Designing a minibinder against a Parapedobacter DUF2383 protein

The target is a DUF2383 domain-containing protein from Parapedobacter, possibly a single domain of it. Its site is a largely helical surface with adjoining loops, mixing acidic, polar and hydrophobic side chains.

Target sequence: MELQLSANLGVLNDLIDVNGQRIWSYQGLLAGTDDKRRDEQLNLIVEEVVIQGQRLQEELELEYVDLAQDLPVKGATSGTVLHAWDLVMSLFADERSKSIRELLGKGERAFITAYRHAGAHPALVPPVNRLIQRQARELSLFYSRYKRFYQSCRLIWRR

Starting binder sequence: MLFLFGPLLTDREKKIYLEAVEEFERAVERADGSAEALRRELEEIYERAKERLGGSGPLILHDFEFKIPMYLRRWVARR

The 79-residue binder meets the site with its N-terminal loop and its third helix. All structures and binding outcomes here are computed predictions, not measurements. Each variant is made from, and compared with, the reference, meaning the best design so far.

1. True or false: with H62Y/D63N/F66M/K67Y, the binder is predicted to bind less well than the reference. True, and by a wide margin. All four mutations lie in helix 3. In the reference, His62 packs against and hydrogen-bonds to target Trp24 and Gly28, Phe66 rests on target Gly20, Gln21 and Trp24, and Asp63 and Lys67 graze the same patch. The variant has no reliable bound arrangement, so its contacts are unknown and no single mutation can be blamed. The starting design remains the reference.

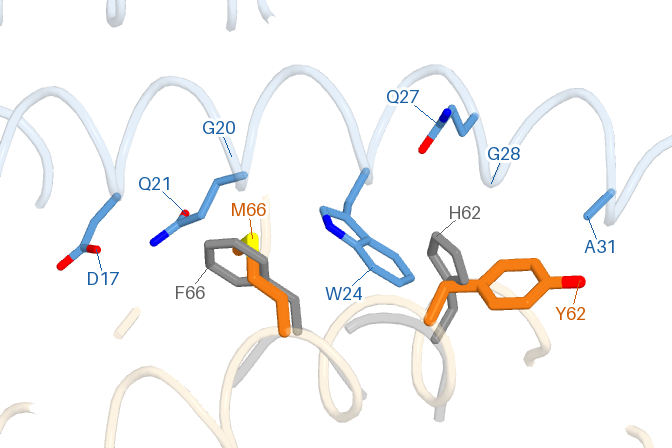
H62Y and F66M, with old side chains in gray, new ones in orange, and target residues including Gly20, Gln21, Trp24 and Gly28 in blue. Dashes in these pictures mark polar contacts in a single prediction; only those that persist from model to model count as bonds in the text.

2. Suppose someone swaps in H62W alone. Is that an upgrade for predicted binding? No, more of a wash. Tryptophan keeps the packing against target Trp24 and Gly28 and reaches Gln27 and Ala31, but gives up some of histidine's hydrogen bonds, including the one to the Gly28 backbone. The added surface may offset the lost polar contacts. His62 stays.

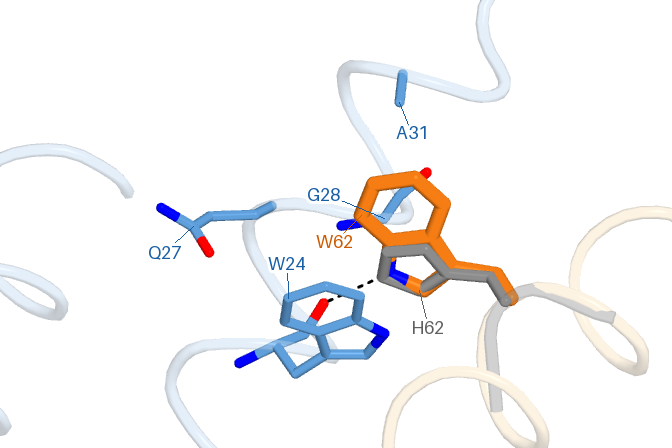
H62W beside target Trp24, Gln27, Gly28 and Ala31.

3. What verdict would you give H62R? Neutral; modelled binding is flat. Arginine lies along target Trp24, Gln27 and Gly28 and keeps the backbone hydrogen bonding with Trp24, though not with Gly28. Histidine, tryptophan and arginine all offer a flat group that can donate a hydrogen bond, which may be enough here. The reference is unchanged.

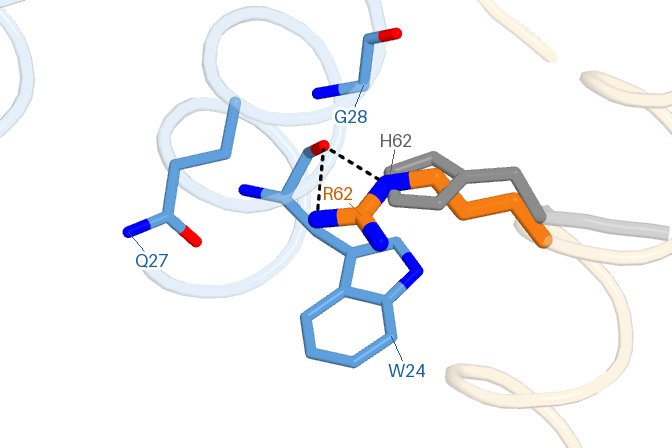
H62R beside target Trp24, Gln27 and Gly28.

4. How would binding shift if the binder took on K14R? It is predicted to strengthen. Position 14 is in helix 1, and neither lysine nor arginine makes a lasting contact with the target. The positive charge is conserved, and the contacts do not explain the gain. K14R is carried forward in the new reference.

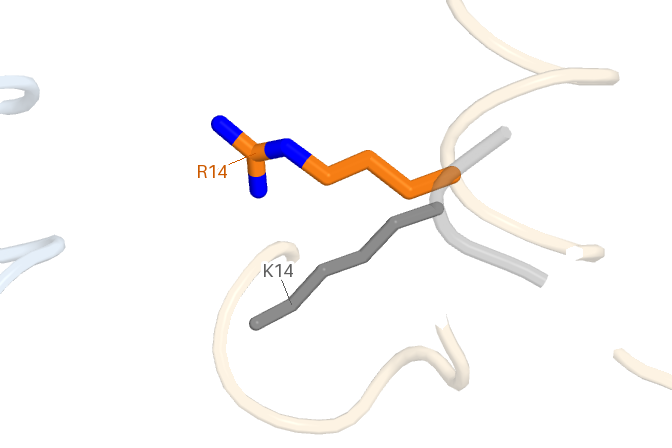
K14R on the binder, with no target residue near enough to show.

5. True or false: with A77L, predicted binding falls short of the reference. False; it improves. Near the end of helix 3, alanine skims target Val73, Lys74 and Gly75, whereas leucine brushes Asn13, Tyr64, Lys74 and Ala76. Elsewhere, binder Arg73 gains a hydrogen bond to target Asn13, and binder Met1 and Leu4 gain packing against target Val18 and Gly107, respectively. Since leucine's own contacts are light, the benefit may come from how the whole binder settles. A77L joins the reference.

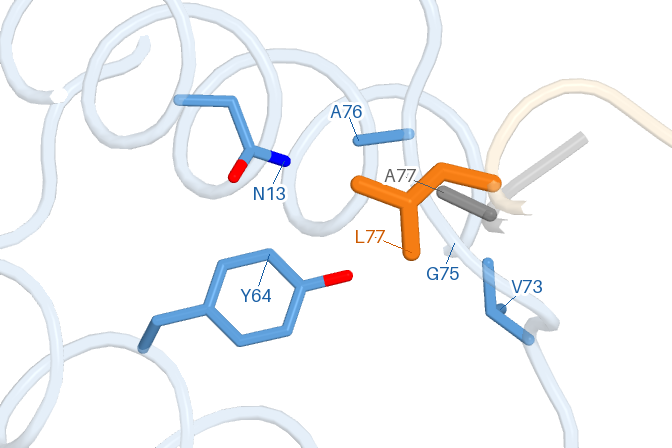
A77L near target Asn13, Tyr64, Val73, Gly75 and Ala76.

6. Suppose E65K is swapped in. Would that be an upgrade? No, a large downgrade in computed binding. Both side chains at this helix 3 position only graze target Trp24. Binder Leu77 gains a backbone hydrogen bond with target Gly75, while binder His62 loses its bond to target Gly28, a loss that variants 2 and 3 tolerate. The contacts therefore explain little, although reversing a charge on a helix already rich in positive residues could be costly. Glu65 is retained.

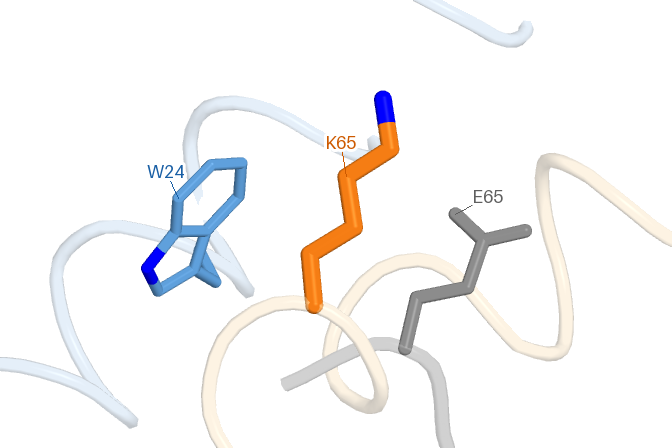
E65K next to target Trp24.

7. What is your verdict on V21K? Unfavorable; predicted binding drops sharply. Neither residue at this helix 1 position holds a contact with the target, yet the binder shifts. Its Met1 leaves target Val18 and Gln21, its Leu2 loses a backbone hydrogen bond to target Trp85, and its Phe3 comes to rest on target Trp24. Replacing a hydrophobic side chain with a charged one may disturb the binder's own packing and so move the loop. The variant is set aside.

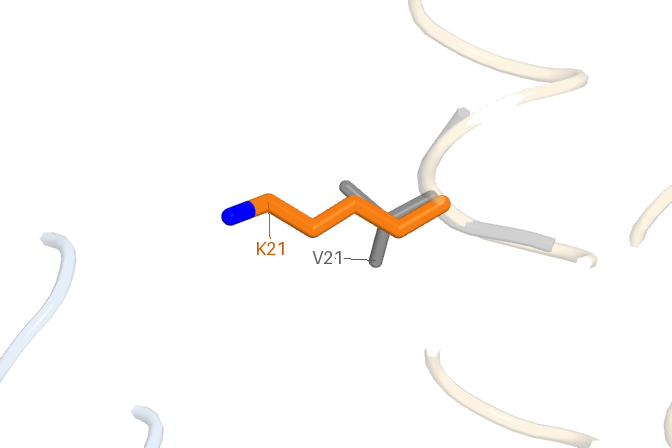
V21K, with the old binder overlaid on the new pose and no target residue close enough to draw.

8. How would binding respond to L2Y/L4I/G6F/P69K? It is expected to strengthen. In the loop, Tyr2 keeps the backbone hydrogen bond to target Asp86 and the packing on Met89, adding Ser90 but losing the bond to Trp85. Ile4 trades target Met89, Phe92 and Leu104 for Trp85 and Phe111 while holding Leu103 and Gly107. Phe6 reaches target Ala93, where glycine had no stable contact. In helix 3, Lys69 brushes target Trp24, and removing proline may steady the helix. Binder Leu8 and Glu65 also gain packing against target Lys98 and Trp24, respectively. A better hydrophobic fit is plausible, but no mutation can be credited alone. All four enter the reference.

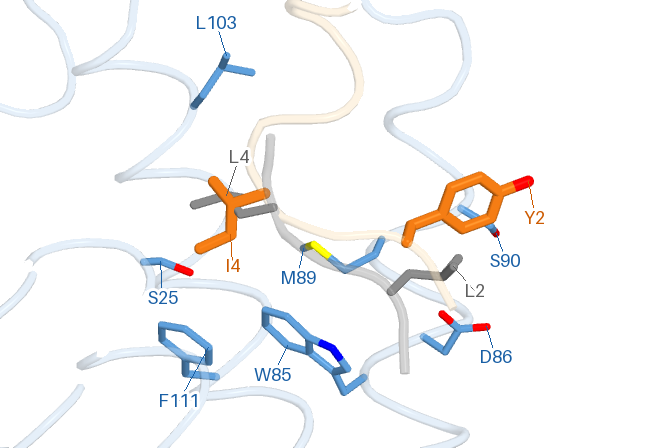
L4I and L2Y among target residues including Trp85, Asp86, Met89, Ser90, Leu103 and Phe111.

9. True or false: with F66T, the modelled binder no longer binds as well as the reference. True; it does far worse. Phenylalanine spans target Gly20, Gln21 and Trp24, where glycine's lack of a side chain leaves room for a ring. Threonine touches and hydrogen-bonds to Trp24 but leaves the rest uncovered, and binder Glu65 loses its packing on that tryptophan. The new hydrogen bond apparently cannot repay the lost surface. Phe66 stays.

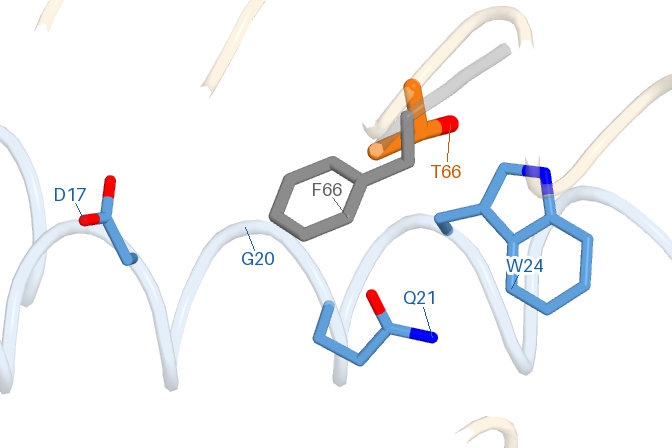
F66T facing target Asp17, Gly20, Gln21 and Trp24.

10. Suppose someone introduces F3L. Is that an upgrade? No, a predicted downgrade. In the loop, Phe3 makes only glancing contact with target Gln21 and Met89, and leucine keeps just the touch on Met89. So small a difference hardly explains the result, though the ring may help shape the loop. The reference keeps Phe3.

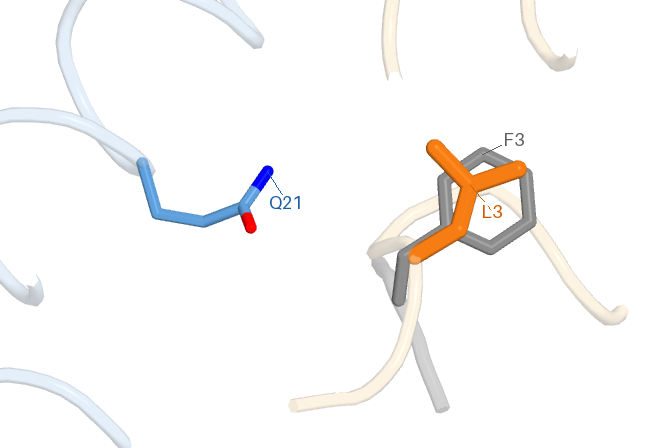
F3L near target Gln21.

11. What verdict does K69I earn? Neutral; computed binding holds level. Isoleucine packs against target Trp24, which lysine only skims, and binder Ile4 picks up target Leu104. Meanwhile, binder His62 loses some of its hydrogen bonding to target Trp24. The gains and losses may cancel, and Lys69 remains.

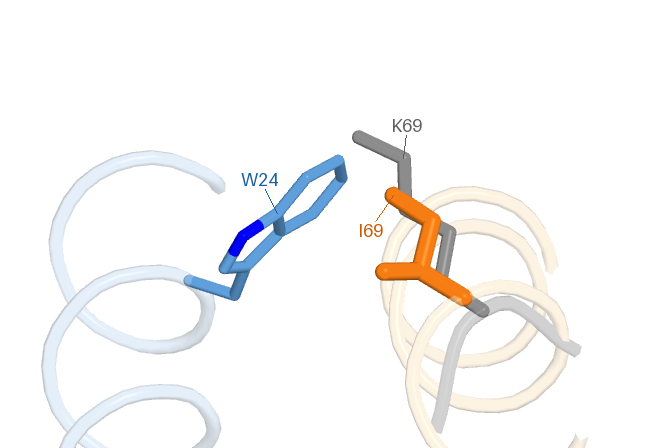
K69I alongside target Trp24.

12. How would binding change with F66H? It is predicted to weaken. Histidine covers the same target residues as phenylalanine, Gly20, Gln21 and Trp24, and adds a hydrogen bond to the Gln21 backbone, but binder Glu65 again loses its packing on target Trp24. The penalty is milder than with threonine, suggesting that a flat ring helps and that a larger, less polar one suits the patch better. The mutation is not kept.

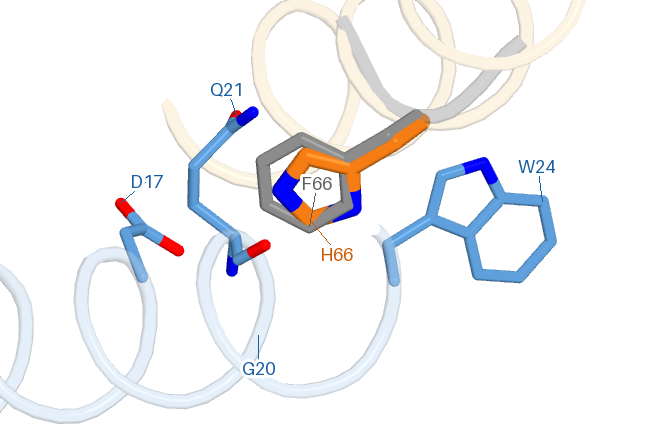
F66H facing target Asp17, Gly20, Gln21 and Trp24.

13. True or false: R74K leaves predicted binding below that of the reference. True, it is weaker. From helix 3, Arg74 forms salt bridges with target Asp14 and Asp17 and leans against Thr77 and Leu82. Lysine preserves the salt bridges but loses that packing, while binder Ile4 gains contact with target Leu104. Charge thus seems to be only part of the job, with arginine's longer reach and broad guanidinium group supplying the rest. Arg74 is retained.

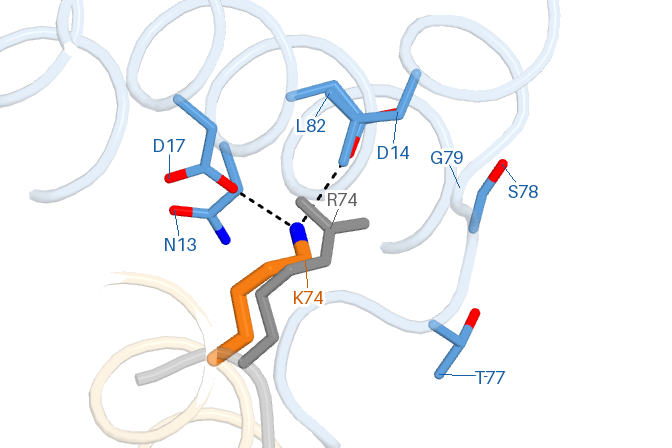
R74K among target residues including Asp14, Asp17, Thr77 and Leu82.

14. Suppose the binder takes F6G/L8R/K69L/R73E. Would that be an upgrade? No, a steep downgrade in modelled binding. The binder docks differently. Arg73 in the reference pairs with target Asp17 and hydrogen-bonds to Asn13, whereas Glu73 lies against target Ile100 and Trp157. Position 8 leaves target Lys98, Leu103 and Trp157 and, as arginine, takes up Asp17 and Leu82. Leu69 sits on target Ser99 and Ile100 instead of near Trp24, and Gly6 loses the contact with target Ala93. Repulsion between Glu73 and the acidic patch could drive the rearrangement, but that mutation is not tested alone. None of the four is kept.

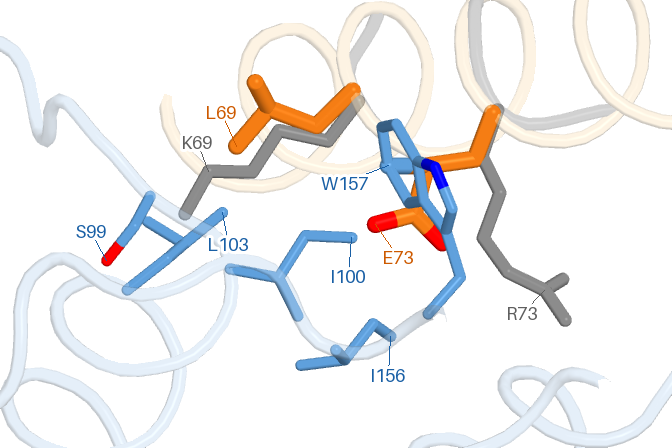
R73E and K69L, with the old binder overlaid on the new pose, near target Ser99, Ile100, Leu103, Ile156 and Trp157.

15. What verdict would you give F66L? Unfavorable; expected binding falls a long way. Leucine still meets target Gln21 and Trp24 but misses Gly20. Binder Ile4 also loses its packing on target Phe111, as does binder Glu65 on target Trp24. Hydrophobicity alone seems insufficient: leucine and threonine both leave Gly20 uncovered and cost more than histidine, whose ring reaches it. The reference stands.

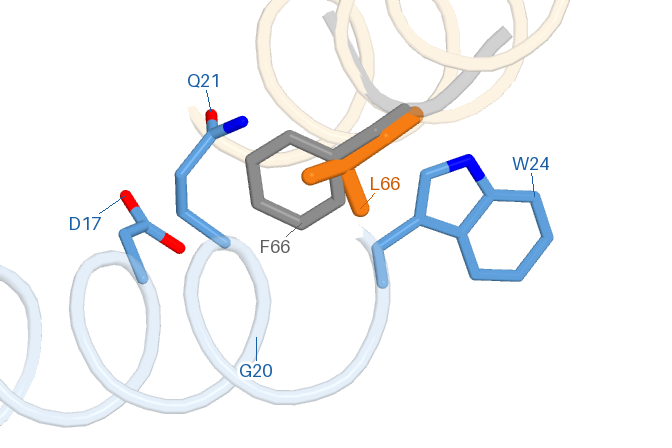
F66L facing target Asp17, Gly20, Gln21 and Trp24.

16. How would binding shift under R74Q? The prediction is that it weakens. Neutral glutamine hydrogen-bonds to target Asp17 but gives up the salt bridges to Asp14 and Asp17 and the packing on Thr77 and Leu82. Elsewhere, binder Ile4 loses target Phe111, and binder Arg14 comes close to the like-charged target Arg96. Together with R74K, this suggests that neither a polar group nor a positive charge fully replaces arginine. The variant is dropped.

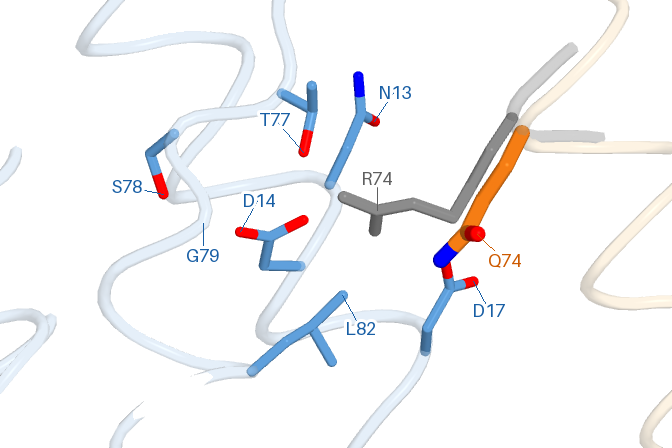
R74Q with target residues including Asp14, Asp17, Thr77 and Leu82.

17. True or false: with F5V, the binder is computed to bind less well than the reference. True, and the loss is large. From the loop, Phe5 reaches target Ser25, Leu29 and Leu104, bridging two helices. The shorter valine makes no persistent contact. Binder Ile4 picks up target Ser25 and Leu104, and binder Lys67 hydrogen-bonds to target Gln21, but binder Leu8 and Glu65 lose their packing on target Lys98 and Trp24. These adjustments apparently cannot substitute for the ring. Phe5 stays.

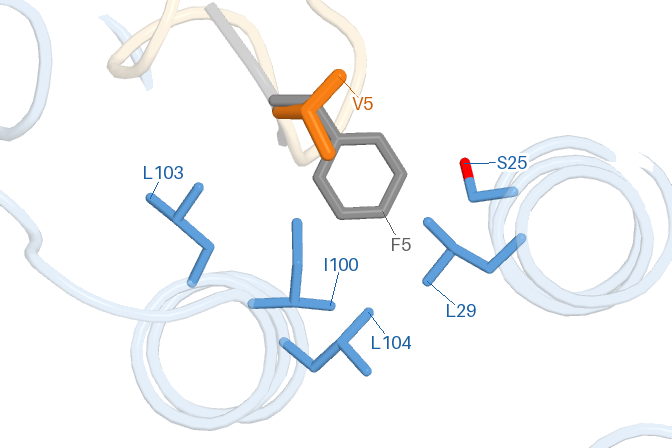
F5V near target Ser25, Leu29, Ile100, Leu103 and Leu104.

18. Suppose someone swaps in Y2M/P7I/S56Y/R74S. Is that an upgrade? No, a major predicted downgrade. Met2 keeps tyrosine's contacts and adds a backbone hydrogen bond to target Trp85. Ile7 holds target Phe92 and Leu103 while exchanging Glu95 for Ala93, and loop position 56 has no settled contact either way. Ser74 loses the salt bridges to target Asp14 and Asp17 and merely grazes Thr77. Binder Ile4, Leu8 and Glu65 lose some packing too. Given the single mutations at position 74, R74S probably contributes, though its share cannot be separated. The reference is unchanged.

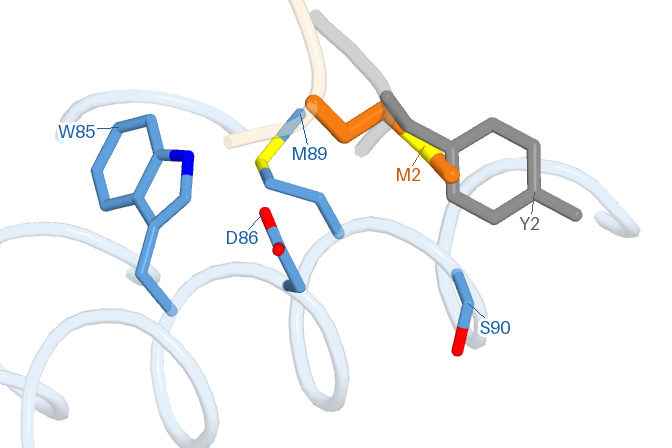
Y2M beside target Trp85, Asp86, Met89 and Ser90.

19. What is your verdict on F3A? Unfavorable; modelled binding goes down. Alanine lightly touches target Gln21 and Met89, as phenylalanine does, and also Ser25. The larger changes involve its neighbors. Binder Tyr2 gains a backbone hydrogen bond to target Trp85, binder Ile4 engages target Ser25 but leaves Phe111, and binder Phe5 loses target Ser25 and Leu104. With F3L, this suggests that the ring at position 3 helps organize the loop. The mutation is not adopted.

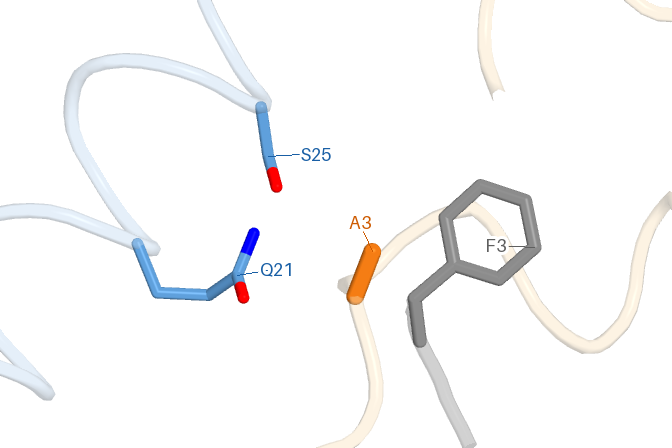
F3A near target Gln21 and Ser25.

The best design overall is variant 8, which carries L2Y/L4I/G6F/K14R/P69K/A77L relative to the start. It is predicted to bind far better than the starting design, and its interface is modelled with confidence.

Final binder sequence: MYFIFFPLLTDRERKIYLEAVEEFERAVERADGSAEALRRELEEIYERAKERLGGSGPLILHDFEFKIKMYLRRWVLRR

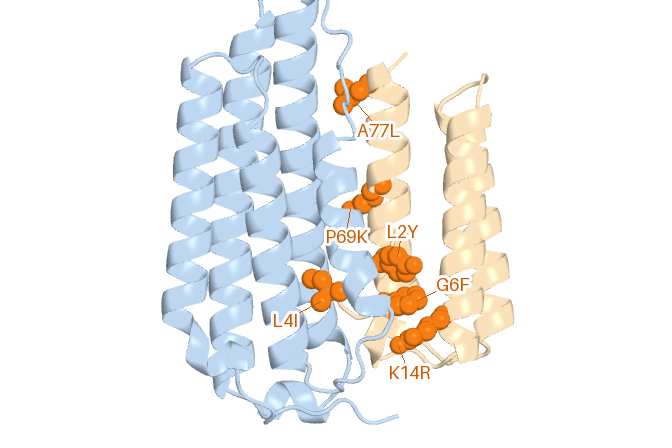
The final complex, with the target in pale blue, the binder in pale orange, and side chains that differ from the start as orange spheres.

The predictions favor a binder that serves three parts of this target. For the acidic patch at target Asp14 and Asp17, they favor arginine at binder position 74, where it supplies both charge and packing. Binder Arg73 pairs with the same patch, though its contribution is never isolated.

Along the target helix from Gly20 to Gly28, they favor phenylalanine at binder position 66 over histidine, and especially over leucine or threonine. Nearby binder positions are more forgiving: 62 accepts histidine, tryptophan or arginine, and 69 accepts lysine or isoleucine.

For the hydrophobic surface around target Leu29, Trp85, Met89, Leu103, Leu104 and Phe111, they favor a binder loop rich in nonpolar and aromatic side chains, with Phe5 making direct contact and Phe3 probably supporting it. Tyr2, Ile4 and Phe6 are favored as a group with Lys69.

Beyond these main contacts, the predictions prefer binder Arg14 and Leu77. They argue against shrinking the rings at binder positions 3, 5 and 66, replacing Arg74, or putting lysine in place of Val21 or Glu65, even though those last two residues have little or no contact with the target when tested.